# Shaping a minibinder against dCTP deaminase

The target is a bacterial dCTP deaminase: MVLPDHLIRKLARETGMIEPCAEPTSGGVISFGISSYGYDMRVADEFKVYRPQAGQSVDPKKSRPEDFEDFQGSVLLLPPQTFCLGRSVERFRIPRNVITVCTGKSTYARCGVLVNVTPLEPEWEGHVTMQIVNTTPVPVKIYAHEGIAQVLFLQSEQLPQISYADKGGKYQGSQGITLAKT

The starting design is a minibinder of 91 residues: GDDDDEEYSPVVFALMTIIQLLMQAIIQVIIERGLSDDEILQRLASLNQRMHEFYFYGGKMSREEYIRELIEIAGELSEFYEELEEEEASQ

Predicted structure:
Amino acid sequence: MVLPDHLIRKLARETGMIEPCAEPTSGGVISFGISSYGYDMRVADEFKVYRPQAGQSVDPKKSRPEDFEDFQGSVLLLPPQTFCLGRSVERFRIPRNVITVCTGKSTYARCGVLVNVTPLEPEWEGHVTMQIVNTTPVPVKIYAHEGIAQVLFLQSEQLPQISYADKGGKYQGSQGITLAKT
Amino acid sequence: GDDDDEEYSPVVFALMTIIQLLMQAIIQVIIERGLSDDEILQRLASLNQRMHEFYFYGGKMSREEYIRELIEIAGELSEFYEELEEEEASQ
């Protein structure tokens, strides 16, 4: 089941699934808060902007702290054809029977800004880290404390317990990066 | 790494944009139709996880391999969208 607004609000209030949990907010801002079937998270005012040096290429495998410049402010002017890291304003706590789907907001996508958000796994807790990529030949404004990405909450009554109990040790972790119990 | 990796292909940016828009379209179809089948929701979550892993760890590929993987992801999203349309049509 994709959780609708009133169930999202209930879980946020009762379990701390989203904290702070904003009501729908628009008008003069990129919208954020509870939506009909999801939550629009905000980006915080802290960014790590990738600053390539002359002659360097972008290498995701070699992302080092010293290759990033910290920025704090209400509006980041993200240079052309580069990226930054940001984090959500909200702290998430995902129930055991909930998986998530995250996607960047269409407002930014239509401006040539790609927002990549890690899917929040069952029982995961924390602020979400995101990658914000300016694919355009011009600078783009990134607005802190406004909407950046949408999360959907997919609740299943069966997946966590039936899958765990039924496998009895024959479970195969998915390929790639998995935080499944090694 | 290729010495020319510093210049991103317009094809790579176009594919990434298409993939994100396809994902948003699939999400909208699921929401508008109230689809709650565990297989549908699990496939959505699996594709989202694969996109994240690719974006995070894809940089060790050659440019040709990177483009090929982007095309495969876009193809999987397109198939998923078509399957959702087919289920609606069958009533």

None of these binders has been made or assayed, so all structures and binding effects are computed predictions.

## Helix 2 and the target strand around Thr103

Trial 1 makes the substitution p.Gln28Asp in binder helix 2, and in the predictions the variant looks like a better binder than the starting design. The starting design cannot be placed on the target with confidence, so there are no old contacts to compare. Asp28 itself forms no lasting contact with the target, which leaves the gain unexplained. The variant becomes the working design, the one on which further trials are built.

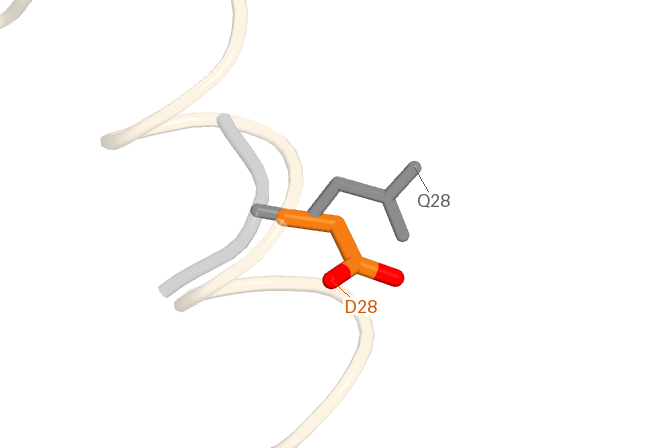
The site of p.Gln28Asp, with the old side chain gray and the new one orange; target residues, blue in close-ups, are too distant to appear here. The close-ups each come from a single predicted structure, whose polar contacts are dashed; the text goes by what most predictions agree on, which may be fewer bonds.

Trial 2 introduces p.Gln24Asn, which is expected to win on binding against the working design. Binder Gln24 only grazes target Thr103, Gly104 and Gln150. Asn24, with the same amide on a side chain shorter by one methylene, forms a hydrogen bond to Thr103, suggesting that the shorter reach positions the amide better. The binder also shifts, bringing its Asp38 against target Gln158 and its Phe56 against target Met130. Asn24 is kept.

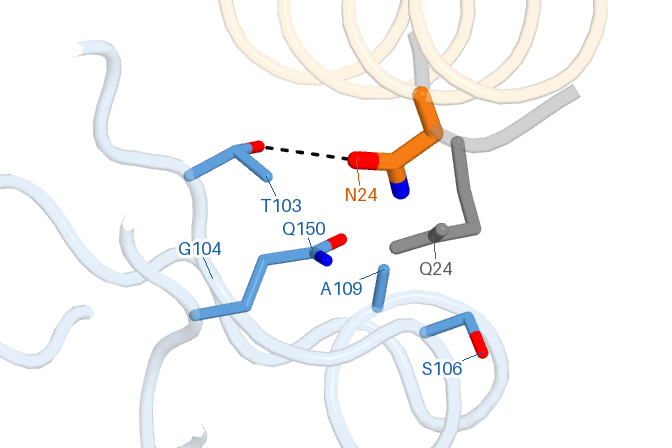
The substitution p.Gln24Asn beside target Thr103, Gly104, Ser106, Ala109 and Gln150.

## Helices 2 and 3 across the target's strands

Trial 3 places p.Phe56Gly in helix 3, and predicted affinity roughly matches that of the working design. The ring of binder Phe56 lies against target Asn116, Val117, Thr118, Met130, Gln131 and Leu179. Glycine keeps none of these contacts, and the binder moves, parting its Asp38 from target Gln158. The contacts do not explain why such a loss costs so little. The working design retains Phe56.

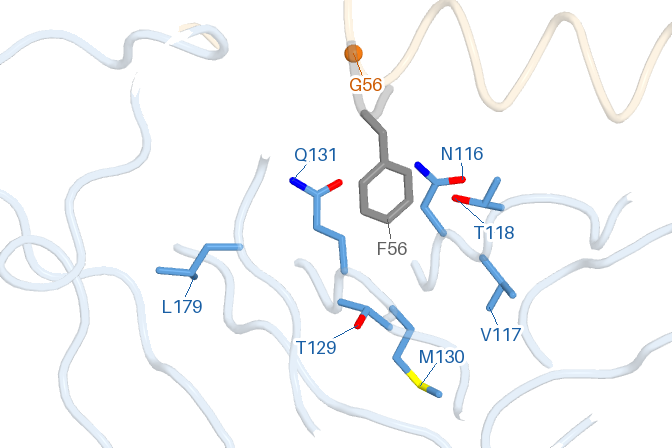
The substitution p.Phe56Gly, with target residues including Asn116, Thr118, Met130 and Gln131.

Trial 4 combines p.Ile31Leu and p.His52Ala, and the modelled variant seems to bind more strongly than the working design. In helix 2, Leu31 keeps the contacts that isoleucine makes with target Tyr37 and Leu152 and adds target Val2, so its different branching may suit this hydrophobic patch. In helix 3, His52 hydrogen-bonds to the backbone of target Cys102 and Val117 and rests against Asn116 and Val117; Ala52 instead meets target Pro119. A methyl group may be easier to accommodate than a polar ring, but the trial cannot apportion the credit. Both substitutions are carried forward.

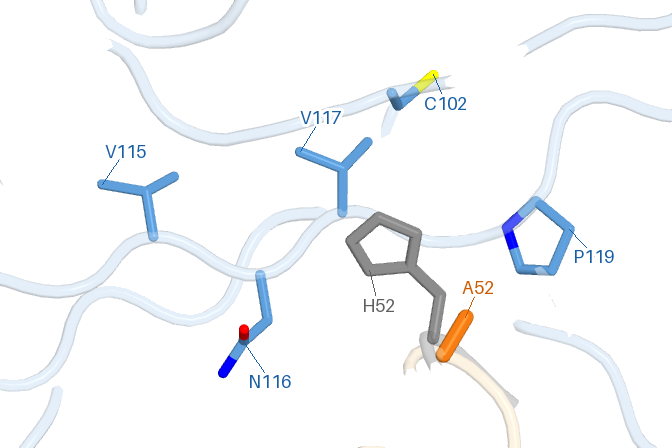
The substitution p.His52Ala among target Cys102, Val115, Asn116, Val117 and Pro119.

Trial 5 pairs p.Asn24Gln with p.Phe56Leu, and the variant looks, by computation, like a worse binder than the working design. Binder Gln24 gives up the hydrogen bond to target Thr103 and again only skims Thr103, Gly104 and Gln150. Binder Leu56 brushes target Asn116, Thr118 and Gln131, whereas phenylalanine sits firmly against these and also reaches Val117 and Met130. Either loss could contribute, and neither substitution is kept.

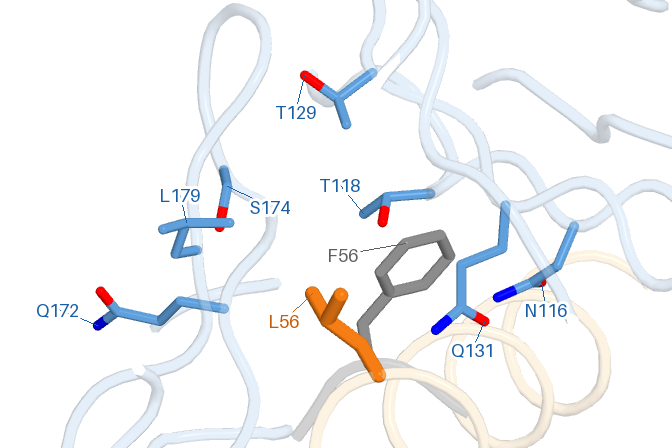
The substitution p.Phe56Leu, with target residues including Asn116, Thr118, Thr129 and Gln131.

## Polar side chains in and around the interface

Trial 6 makes p.Glu76Asp in helix 4, for a predicted tie with the working design. Neither side chain stays in contact with the target. Shortening an acidic residue away from the interface preserves its charge and probably changes little that the target encounters. Glu76 stays.

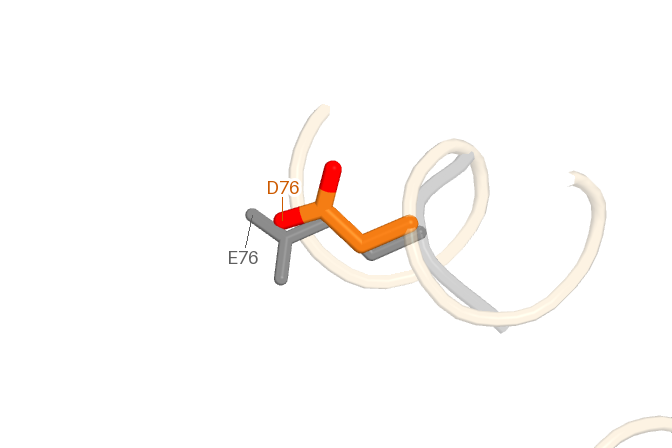
The substitution p.Glu76Asp, with no target residue near enough to be drawn.

Trial 7 puts p.Gln49Lys into helix 3, and computed affinity is about level with that of the working design. Binder Gln49 leans on target Pro119, whereas Lys49 forms a salt bridge with target Glu121. Binder Phe56 gains a contact with target Thr129, but binder Glu53 also comes close to Glu121, which shares its negative charge. That repulsion, or the cost of stripping water from charged groups, may offset the new attraction. Gln49 is retained.

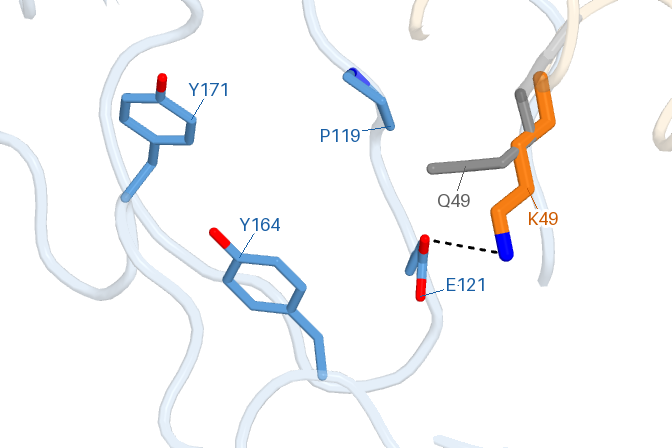
The substitution p.Gln49Lys near target Pro119, Glu121, Tyr164 and Tyr171.

Trial 8 combines p.Glu7Gln and p.Asn24Thr, and the variant is predicted to bind far less strongly than the working design. It no longer has a reliable placement on the target. Binder Glu7, in helix 1, has no persistent contact to lose, while Asn24 supplies the hydrogen bond to target Thr103. Threonine is the likelier cause, since it has a shorter reach and branches next to the helix backbone, but the two substitutions are not tested apart. Both are discarded.

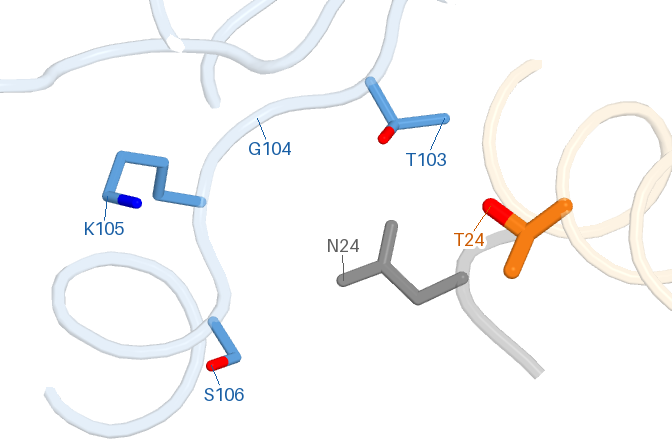
The substitution p.Asn24Thr beside target Thr103, Gly104, Lys105 and Ser106.

## The target surface around Leu114 and Asn116

Trial 9 introduces p.Met16Ser in helix 2, and the modelled variant looks like a far worse binder than the working design. Both side chains touch target Leu114, but with serine the binder sits differently: its Tyr8 meets target Gln81, and its Ala52 leaves target Pro119. A small polar residue is probably a poor replacement for the long nonpolar methionine against a leucine. A contact can thus persist while its quality changes. Met16 stays.

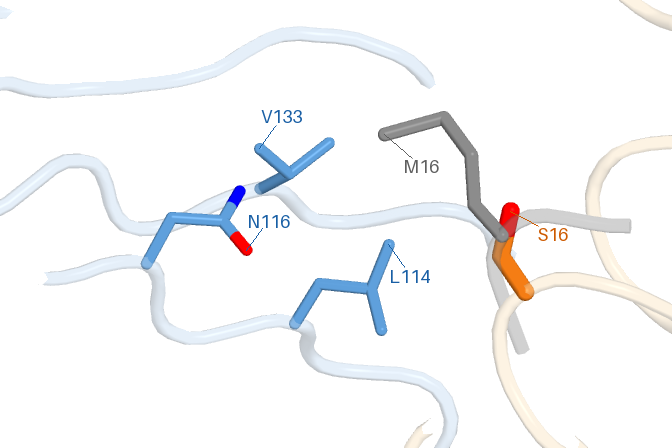
The substitution p.Met16Ser with target Leu114, Asn116 and Val133.

Trial 10 tests p.Phe56Leu alone, and it is expected to lose on binding against the working design. Binder Leu56 makes only glancing contact with target Asn116 and Thr118, and the ring's contacts with Val117, Met130 and Gln131 disappear. Leucine is therefore unfavorable even without its partner from trial 5. Lost packing cannot be the whole explanation, because glycine loses more and ties in trial 3, albeit in an earlier design and with the binder repositioned. Phe56 is retained.

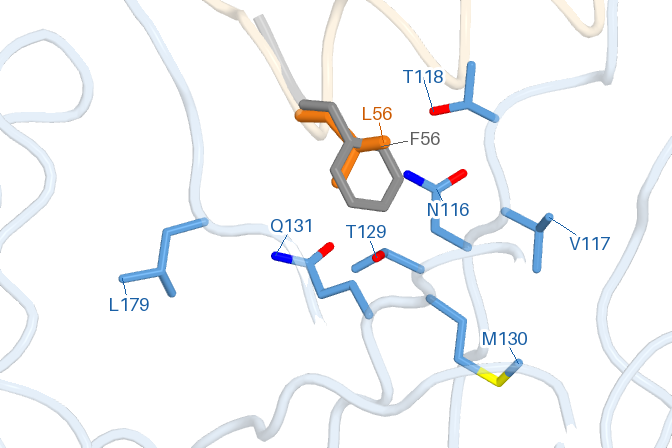
The substitution p.Phe56Leu, shown with target residues including Asn116, Val117, Thr118, Met130 and Gln131.

## The target segment from Gly104 to Ala109

Trial 11 joins p.Tyr8Val to p.Asn24Tyr, and predicted affinity falls relative to the working design. In helix 1, Val8 loses the contact that tyrosine makes with target Val58. Binder Tyr24 trades the hydrogen bond to target Thr103 for one to the Gly104 backbone and lies against Ser106 and Ala109. The binder shifts, its Phe13 leaves target Gln81, and its Gln20 loses its own bond to the Gly104 backbone. The bulky ring may displace useful neighbors, although the change at position 8 could also matter. Neither substitution is kept.

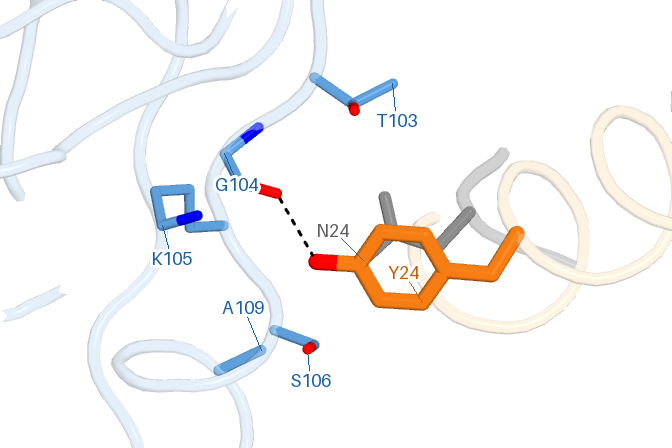
The substitution p.Asn24Tyr among target Thr103, Gly104, Lys105, Ser106 and Ala109.

## The first turns of helix 3

Trial 12 makes p.Asp38Glu, and the computed variant seems to bind about as strongly as the working design. Binder Asp38 only just reaches Gln158 in a target loop, and Glu38 holds no contact. Elsewhere, binder Tyr8 gains target Phe83 while binder Leu31 loses target Val2. These small exchanges may balance, and Asp38 stays.

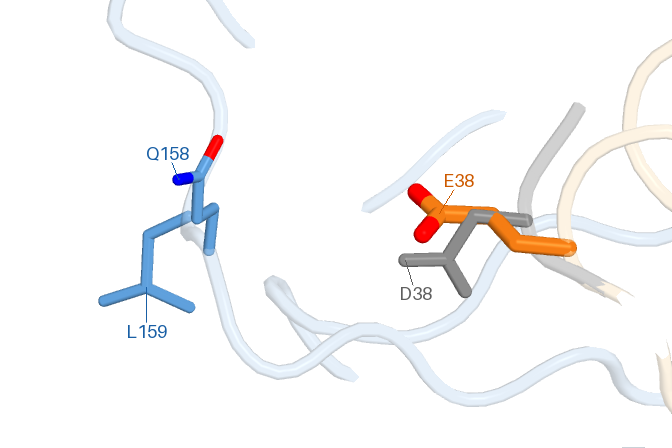
The substitution p.Asp38Glu near target Gln158 and Leu159.

Trial 13 introduces p.Gln42Ala, and the predictions show neither a better nor a worse binder than the working design. Glutamine and alanine both lightly touch target Leu159, suggesting that the amide contributes little. Binder Phe56 picks up target Thr129 without evident benefit. Gln42 is retained.

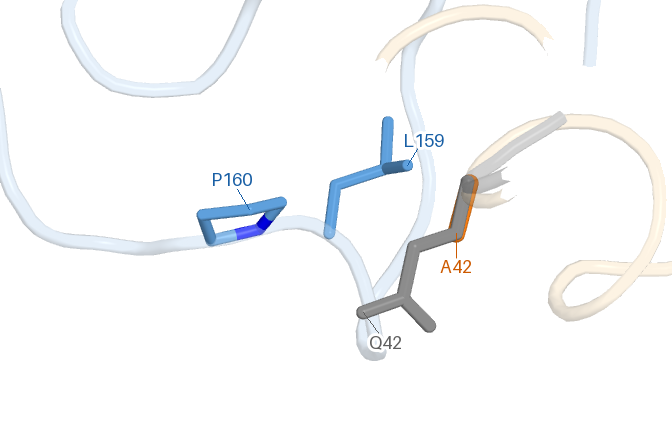
The substitution p.Gln42Ala near target Leu159 and Pro160.

Trial 14 makes p.Ala45Asp, which is predicted to lose heavily on binding against the working design. Binder Ala45 sits just within reach of target Ile99, Val101 and Leu154, and with aspartate no dependable binding arrangement emerges. These neighbors are all hydrophobic, so a carboxylate would probably have to shed water with no polar partner in return, and it may also crowd them. A light contact does not mean that a position accepts any residue. Ala45 stays.

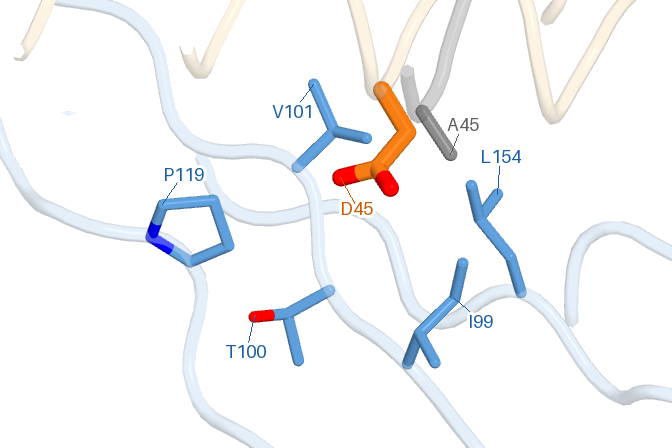
The substitution p.Ala45Asp with target Ile99, Thr100, Val101, Pro119 and Leu154.

## Helices 2 and 3 beside target Leu114

Trial 15 combines p.Thr17Ile and p.Tyr55Leu, and predicted affinity rises relative to the working design. Binder Thr17 scarcely meets target Leu114, whereas Ile17 settles against Gly112, Val113, Leu114 and Thr135. Binder Leu55 keeps tyrosine's contact with target Asn116, adds Leu114, and hydrogen-bonds through its backbone to target Gln131.

Neighboring contacts adjust. Binder Gln20 moves from target Leu114 to Ala109, which binder Leu21 now also touches. Binder Ala52 leaves target Pro119 and gains a backbone hydrogen bond to Asn116, while binder Phe56 loses target Met130. Better nonpolar coverage of Leu114 is a plausible reason for the gain, though neither substitution can be credited alone. Both are kept.

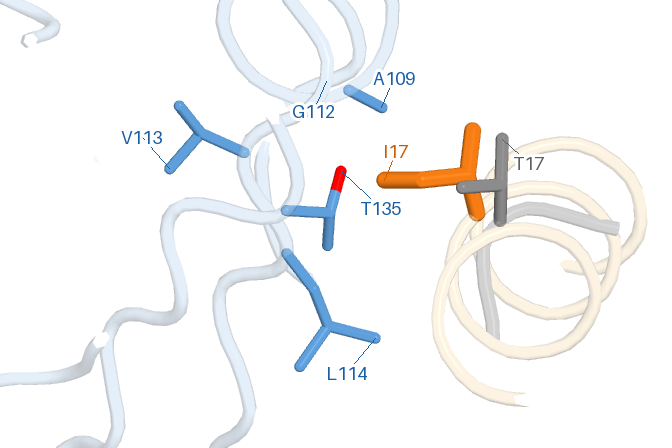
The substitution p.Thr17Ile among target Ala109, Gly112, Val113, Leu114 and Thr135.

## The whole interface

The best design comes from trial 15 and has this sequence: GDDDDEEYSPVVFALMIIIQLLMNAIIDVILERGLSDDEILQRLASLNQRMAEFLFYGGKMSREEYIRELIEIAGELSEFYEELEEEEASQ

It carries p.Thr17Ile, p.Gln24Asn, p.Gln28Asp, p.Ile31Leu, p.His52Ala and p.Tyr55Leu. It is predicted to bind far better than the starting design, and its interface is modelled with confidence.

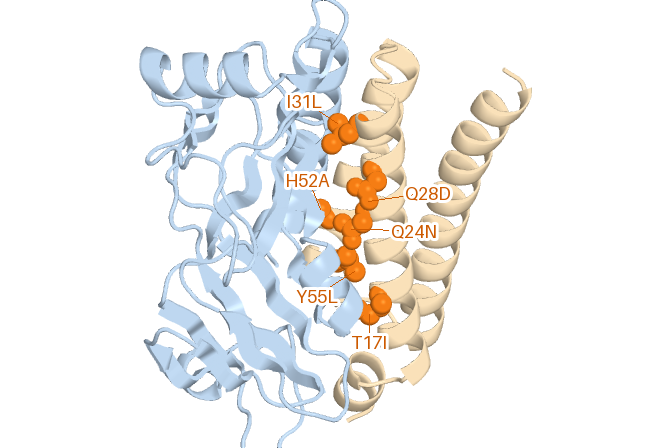
The final complex, with the target pale blue, the binder pale orange and the side chains that differ from the start as orange spheres.

The predictions favor a binder that covers the target's hydrophobic strand residues with nonpolar side chains from helices 2 and 3. Binder Met16, Ile17 and Leu55 gather around target Leu114, with binder Phe13 against target Gln81 and Thr135. Binder Ile27 and Leu31 meet target Leu152, binder Leu41 meets target Met1 and Val2, and binder Leu44 meets target Val101. Support for Ile17, Leu31, Ala52 and Leu55 comes from paired substitutions, while Phe13, Ile27, Leu41 and Leu44 are never varied.

Among these nonpolar contacts, the predictions favor well-placed amides. Asparagine is preferred to glutamine at binder position 24, and in the final model both Asn24 and Gln20 hydrogen-bond to target Thr103 and the Gly104 backbone, while binder Asn48 bonds to the backbone of target Cys102. Binder position 45 suits a small nonpolar residue, and position 56 prefers phenylalanine to leucine, although the tie with glycine remains unexplained, as does the benefit of Asp28.

The predictions argue most strongly against aspartate at binder position 45 and serine at 16. Threonine and tyrosine at 24 are also suspect, though each is tried only with another substitution. The changes tried at 38, 42, 49 and 76, even the one that adds a salt bridge, leave predicted binding about where it is.